Substitutions in a minibinder against an archaeal uracil-DNA glycosylase-like protein

The target is a uracil-DNA glycosylase-like domain-containing protein from Archaea. Its site combines helical and loop residues and offers charged, polar and hydrophobic side chains to a 64-residue helical binder. All structures and outcomes described here are predicted by modelling, and none has been checked by experiment.

Target sequence: MEKCNQCLGASNFHYGVRGKNADRSKILFVLNKPDSRTHSLFGYEAALQETKTGQQLAEILKYNGITFEDIYLTNFYKCSLSHDREPSKKEYKKCLKIFKEQIKEFKPEKIVLFGRNPYMHLFPESSKKENLEKKAGKILHLKRIPVMISLHPSTIWALRAPEKQEIHYRKIQDFLTRQ

Starting binder sequence: SRREREAEELLQTLLSLGRYALRKLGMTAEEVIARVAAAGFPEDPEHAETFRRTVREMERELRQ

Predicted complex (target, then binder):
């Protein structure tokens, strides 16, 4: 696959963290883009998992009785951008192509999109009709692959009340355990 | 304040990353401290001192 040099250069390109059991589970979790501040400190696994979002995602995984080893965790954008600038249309199109190649290679059986941006990137027509809040918990399809739309982990965490958070954790659990 | 909350959250993230580096990457406390400092973190001098002290304590605890 071609490296994306237009985002931040070659050294920051990374497909994500493929847990050692991900090829059995076929579960793909999709966030938006890397955090530019801490991305390079201790490697890409830490950049995805030891952040505030990663810790919040770990709580979702714990509720499901699984760990990061049981999923492929990725960002839609494969590079961090300097000063957290917004990606250009050219960068969007390139990363969309790379994401489609990533899907062809990994062949996920279940995808969870976390937050408004991955939802907009992959289902632009749906997102024009219904916002994230109305679509959260619903299942769309990329061809025949089921894709659950989810609130971002930070949004679920901000609900504070455990019973409110559990509603969203259970929707993810129900999706991941179907079949 | 918002700025203080953000600085505290960054410190906690850096400590989590430091623990990861000590345990999983096999780095020493001084290697962790040097790498984080080279990236310009933490910006708050009091947080920088707290970070150095805490990472060294984590290393000592891991040697037990």

The site comprises target residues E45, A46, Q49, E50, K52 and Q55 in helices, and R37, T38, L41, F42 and T51 in loops. Initially, the binder's first helix runs across it through E9, S16, L17 and Y20, while binder A21, L25, M27, R35 and V36 gather around target F42. Substitutions always refer to the binder. Each mutant is made from, and compared with, the running best, which begins as the starting design.

The mutant T13S/L25F/R35Y is far inferior by the score. Binder T13 grazes target E50, T51 and K52, while L25 and R35 lie against target F42. The mutant has no reliable pose. Two added rings may crowd F42, but the effects cannot be separated.

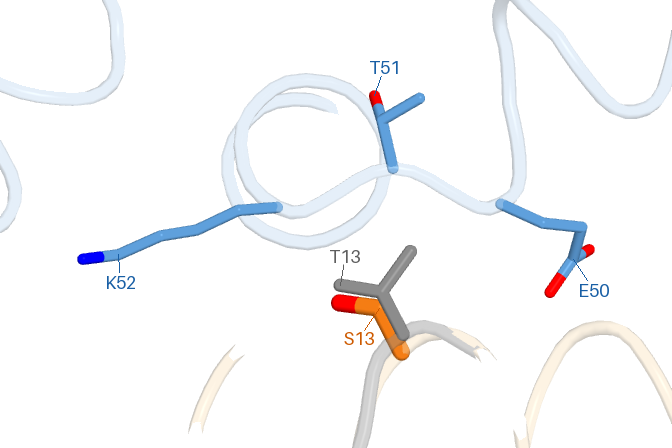
T13S near target E50, T51 and K52, with the mutant laid onto the earlier pose, the old side chain in gray, the new in orange and target residues in blue. Dashes in these pictures mark polar contacts in a single prediction; the discussion ignores those that don't recur across predictions.

With E9A/L10W/L17I, predicted affinity falls sharply. Alanine cannot keep the salt bridge from binder E9 to target K52, and tryptophan adds bulk where L10 brushes target T38. Isoleucine reshapes L17, which rests on target T38, F42, A46 and E50. The model cannot place this mutant with confidence.

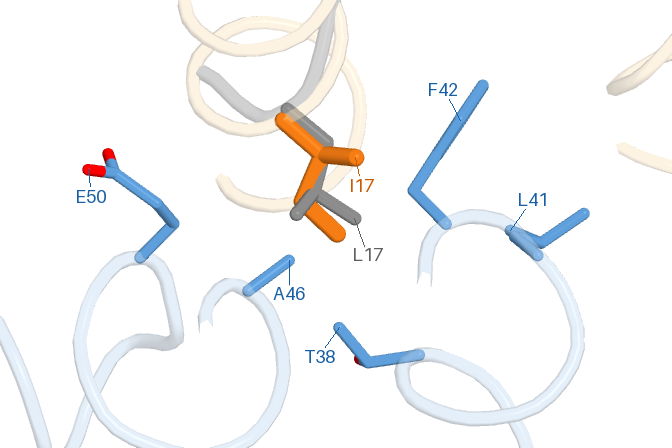
L17I with target T38, L41, F42, A46 and E50.

S16R/A37S is computed to be favorable and becomes the running best. Binder S16 hydrogen-bonds to target E50 and Q55, whereas arginine bonds to the E50 backbone and lies along Q55. Its long, flexible side chain plausibly suits this polar edge. Position 37, in the binder's second helix, makes no lasting target contact with either residue.

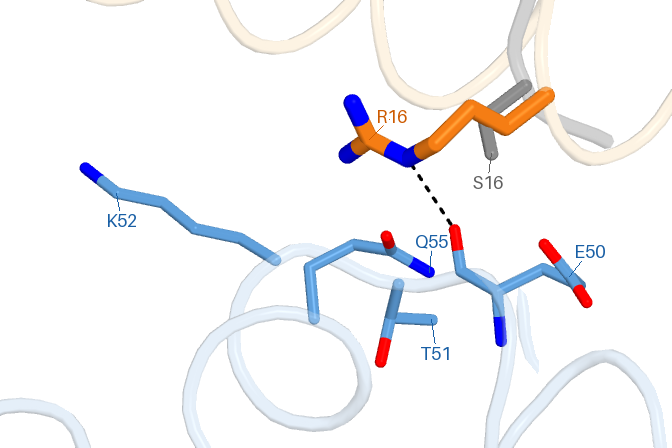
S16R with target E50, T51, K52 and Q55.

L25M is disfavored by the calculation. Both side chains pack against target F42 from the first helix, so the contacts do not explain the difference. The more flexible methionine may cost more to hold in place.

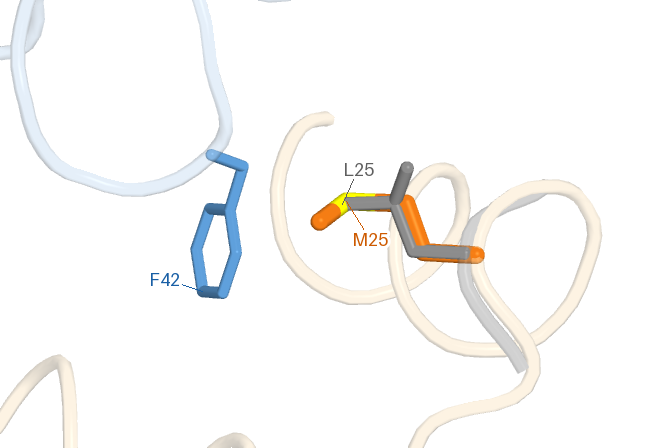
L25M beside target F42.

Predicted affinity decreases greatly for E9I/R16Q/F41D. The substitutions remove the charge that pairs with target K52, shorten the residue that reaches the target E50 backbone, and put a carboxylate where the binder's loop residue F41 meets target R37. No dependable pose results, despite the possibility of an aspartate–arginine pair.

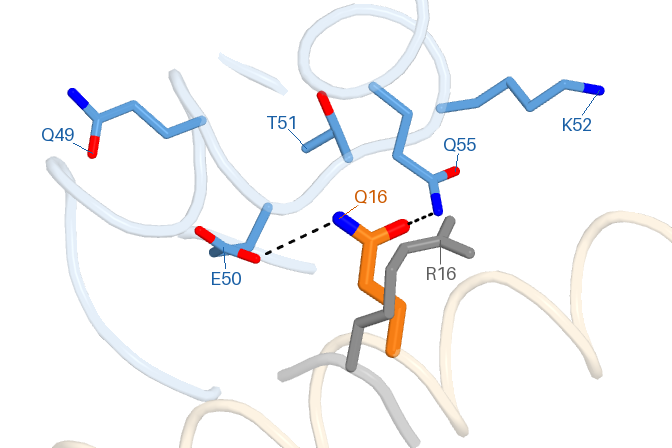
R16Q with target Q49, E50, T51, K52 and Q55.

The mutant R16N/L17F/G18F is computed to be strongly unfavorable. Asparagine has much less reach than R16, and the two rings replace binder residues beside target F42, one of them a glycine that only just touches it. Crowding is plausible, although the binding mode is too uncertain to show it.

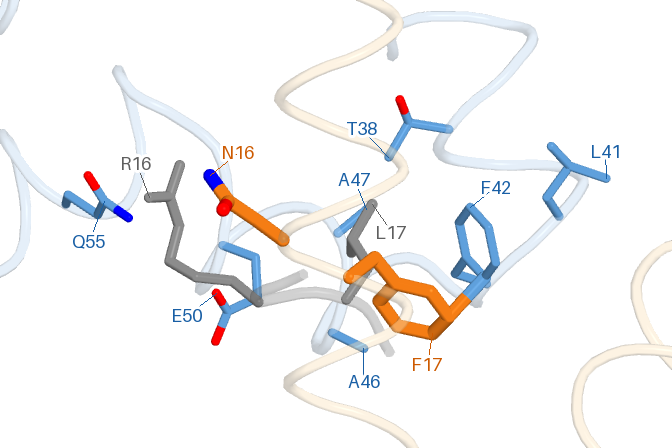
L17F and R16N with target T38, L41, F42, A46, A47, E50 and Q55.

For L15I/Y20W/E46R, predicted affinity rises, and all three substitutions enter the running best. Tryptophan keeps the packing of binder Y20 against target E45, A46 and E50 but gives up its hydrogen bond to E45. Binder R16 now also packs against E50. Binder positions 15 and 46, in the first and third helices, have no persistent target contacts before or after. The broader ring may cover this helical surface better, but its contribution is not isolated.

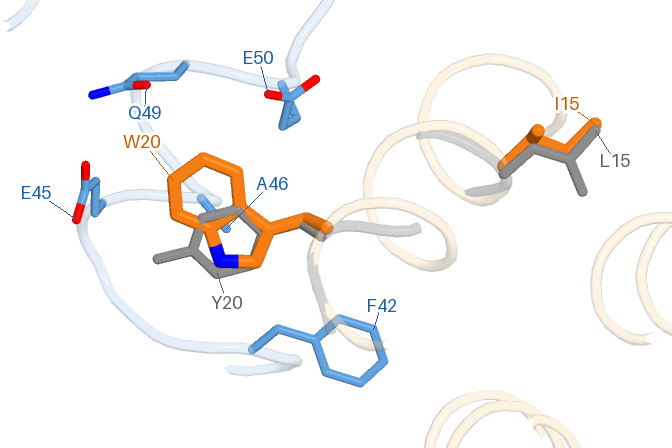
Y20W and L15I with target F42, E45, A46, Q49 and E50.

R16Y alone is strongly disfavored by the calculation. Tyrosine still lies against target E50 and Q55, but the hydrogen bond to the E50 backbone disappears, as does the positive charge near that glutamate. A rigid ring may also fit poorly where arginine can bend.

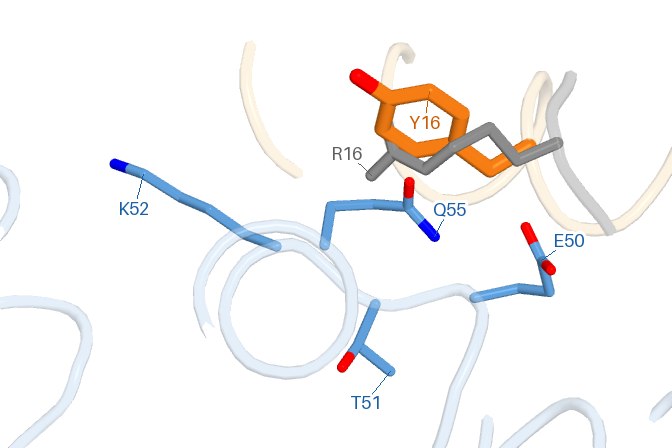
R16Y with target E50, T51, K52 and Q55.

R16W/L17M/V36Y brings a large decrease in predicted affinity. It replaces the binder's arginine with another ring and alters two of its contacts with target F42, including the compact V36 in the second helix. Without a trustworthy pose, the cause remains unresolved.

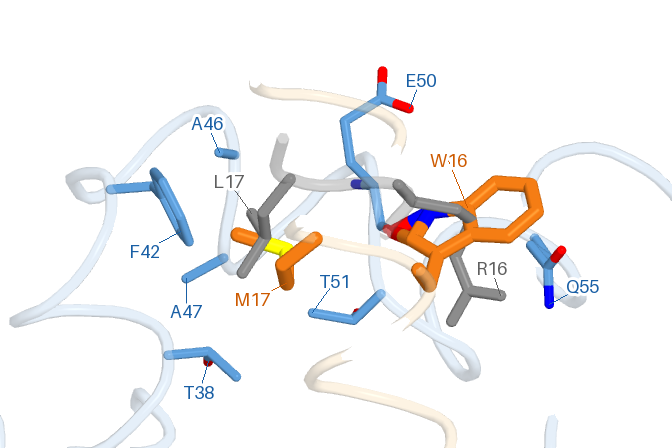
L17M and R16W with target T38, F42, A46, A47, E50, T51 and Q55.

E9R/L14A is also far inferior by the score, and its placement is uncertain. Binder E9 both packs and pairs with target K52, so arginine would bring like charges together. Alanine trims L14, which lightly touches target T38 and L41 and may also support the binder's fold.

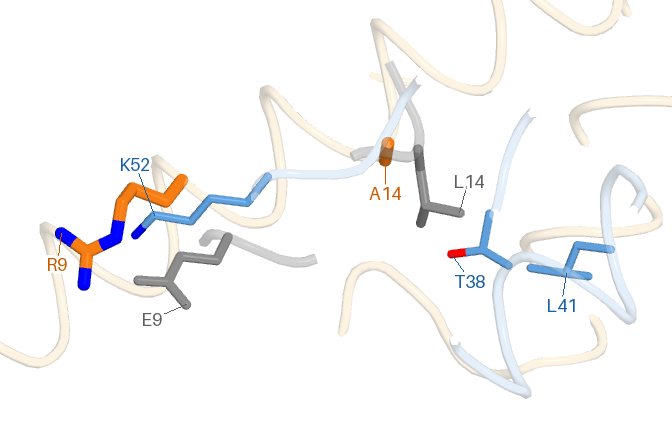
E9R and L14A with target T38, L41 and K52.

Predicted affinity increases with F41L, which joins the running best. Leucine in the binder's loop packs against target R37, as phenylalanine does. An aromatic ring thus appears unnecessary here, although the unchanged contact does not explain the gain.

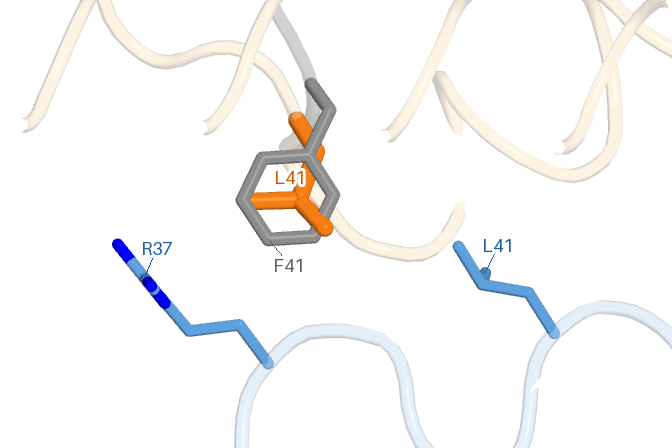
F41L in the binder, with target R37 and L41.

The combination T13R/R16L/V32F is computed to be highly unfavorable and yields no credible pose. It removes the binder's hydrogen bond to the target E50 backbone and enlarges two residues that barely reach the target, T13 near T38 and K52, and V32 near F42. Such light contact need not mean there is room to grow.

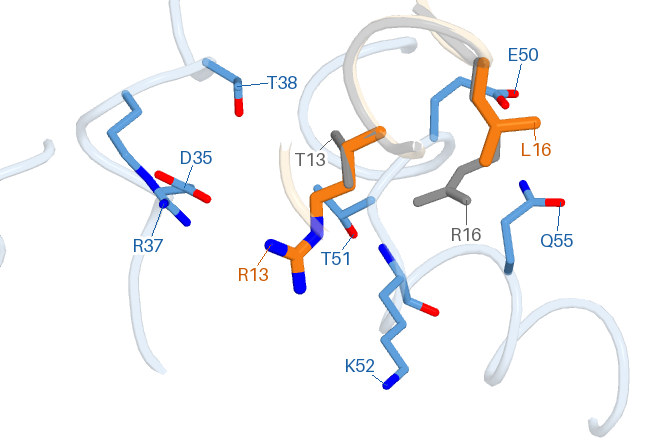
T13R and R16L, laid onto the earlier pose, with target D35, R37, T38, E50, T51, K52 and Q55.

The reversion R16S is inferior by the score. Serine packs against target E50 and hydrogen-bonds to Q55, but lacks arginine's bond to the E50 backbone. This single substitution supports a role for arginine in the earlier gain from S16R/A37S.

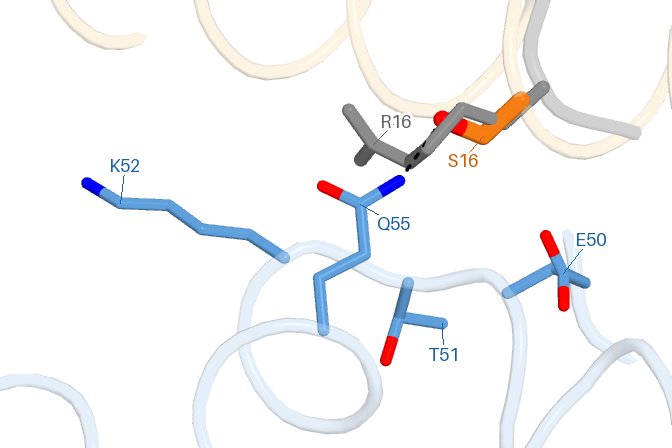
R16S with target E50, T51, K52 and Q55.

L10F leaves predicted affinity essentially unchanged and is not carried forward. Binder L10 only skims target R37 and T38, whereas phenylalanine packs against both, and binder R35 gains packing with target L41. The added contact brings no evident advantage.

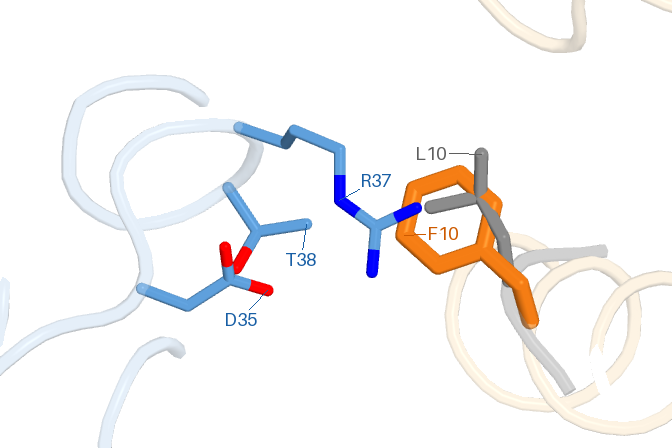
L10F with target D35, R37 and T38.

With L25H, predicted affinity falls. Histidine keeps the contact with target F42 and adds a hydrogen bond to its backbone. The bond may not repay the cost of partly burying a polar ring. Together with L25M, this suggests that leucine's shape and hydrophobicity both matter.

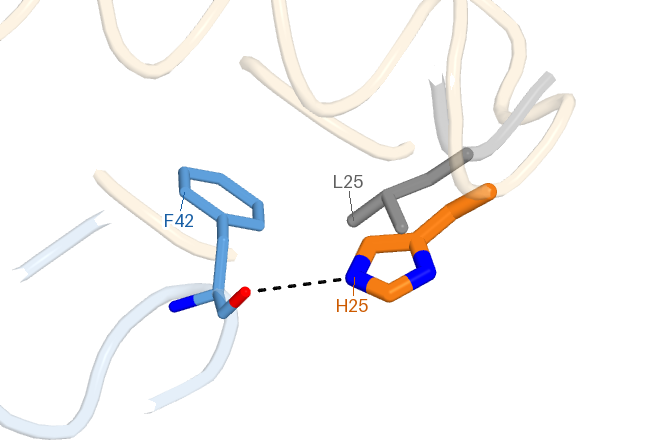
L25H beside target F42.

R16L/W20Y is disfavored by the calculation. Leucine packs against target E50 and T51 but loses the backbone hydrogen bond and the Q55 contact. Tyrosine retains target A46 and E50 but not E45, while binder T13 gains packing with target T51. Either substitution could be responsible. The penalty is smaller than for R16Y, so the lost bond alone probably does not account for that result.

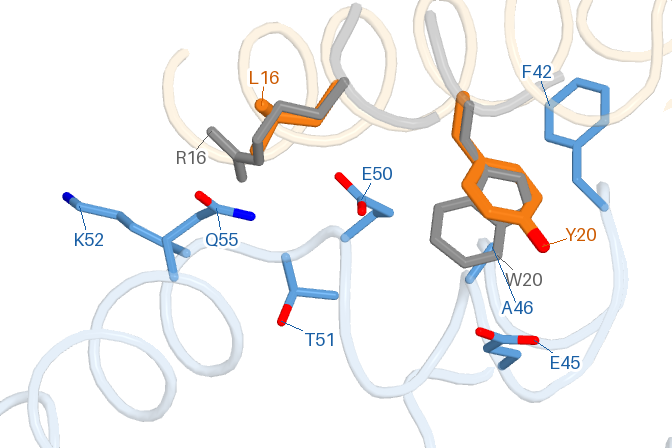
W20Y and R16L with target F42, E45, A46, E50, T51, K52 and Q55.

For V32F/R35W/V36K, predicted affinity falls steeply, and no pose is well defined. All three positions face target F42 from the binder's second helix. Tryptophan displaces R35, which also hydrogen-bonds to the target L41 backbone, while phenylalanine adds bulk and lysine brings charge to a hydrophobic contact. Any of these could disturb the fit.

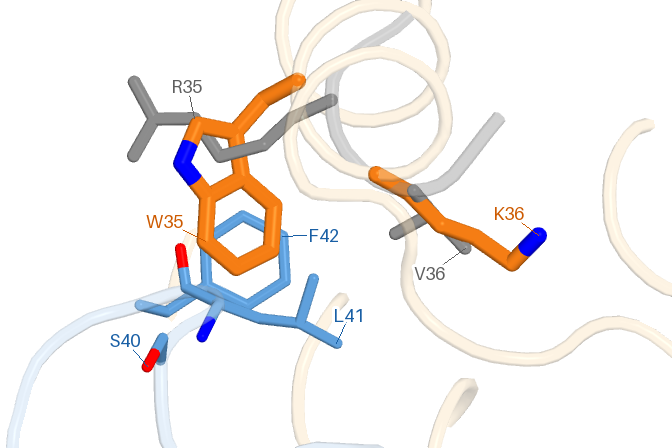
R35W and V36K, laid onto the earlier pose, with target S40, L41 and F42.

The best design overall carries L15I, S16R, Y20W, A37S, F41L and E46R. It is far superior to the starting design by the score, and its interface is predicted with confidence.

Final binder sequence: SRREREAEELLQTLIRLGRWALRKLGMTAEEVIARVSAAGLPEDPRHAETFRRTVREMERELRQ

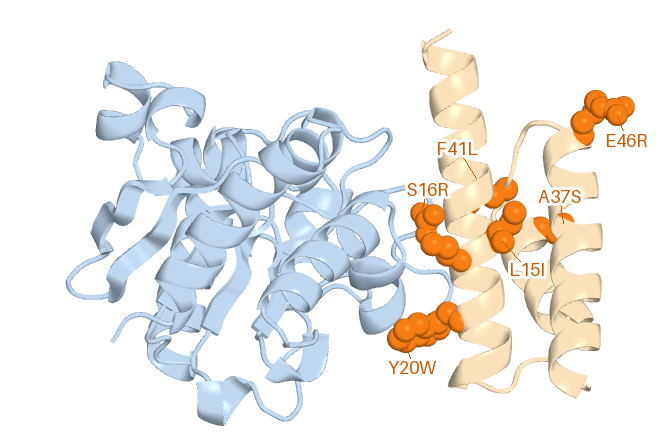
The final complex, with the target in pale blue, the binder in pale orange and side chains that differ from the start as orange spheres.

The predictions favor a binder that surrounds target F42 with modestly sized hydrophobic side chains: L17, A21, L25, M27 and V36. Binder R35 borders this cluster and bonds to the target L41 backbone. At position 25, leucine is preferred to methionine or histidine. The clearest polar preference is arginine at binder position 16, reaching the target E50 backbone and Q55, and leucine is preferred to phenylalanine at binder position 41, against target R37. The favored design also has an acidic E9 opposite target K52 and a broad W20 over target E45, A46 and E50, though neither is tested alone.

The calculations argue against replacing R16 with a short or aromatic residue. They also caution against removing the charge of E9 or adding bulk or charge around target F42, although that evidence comes from combined substitutions. An extra hydrogen bond or more packing does not by itself raise predicted affinity.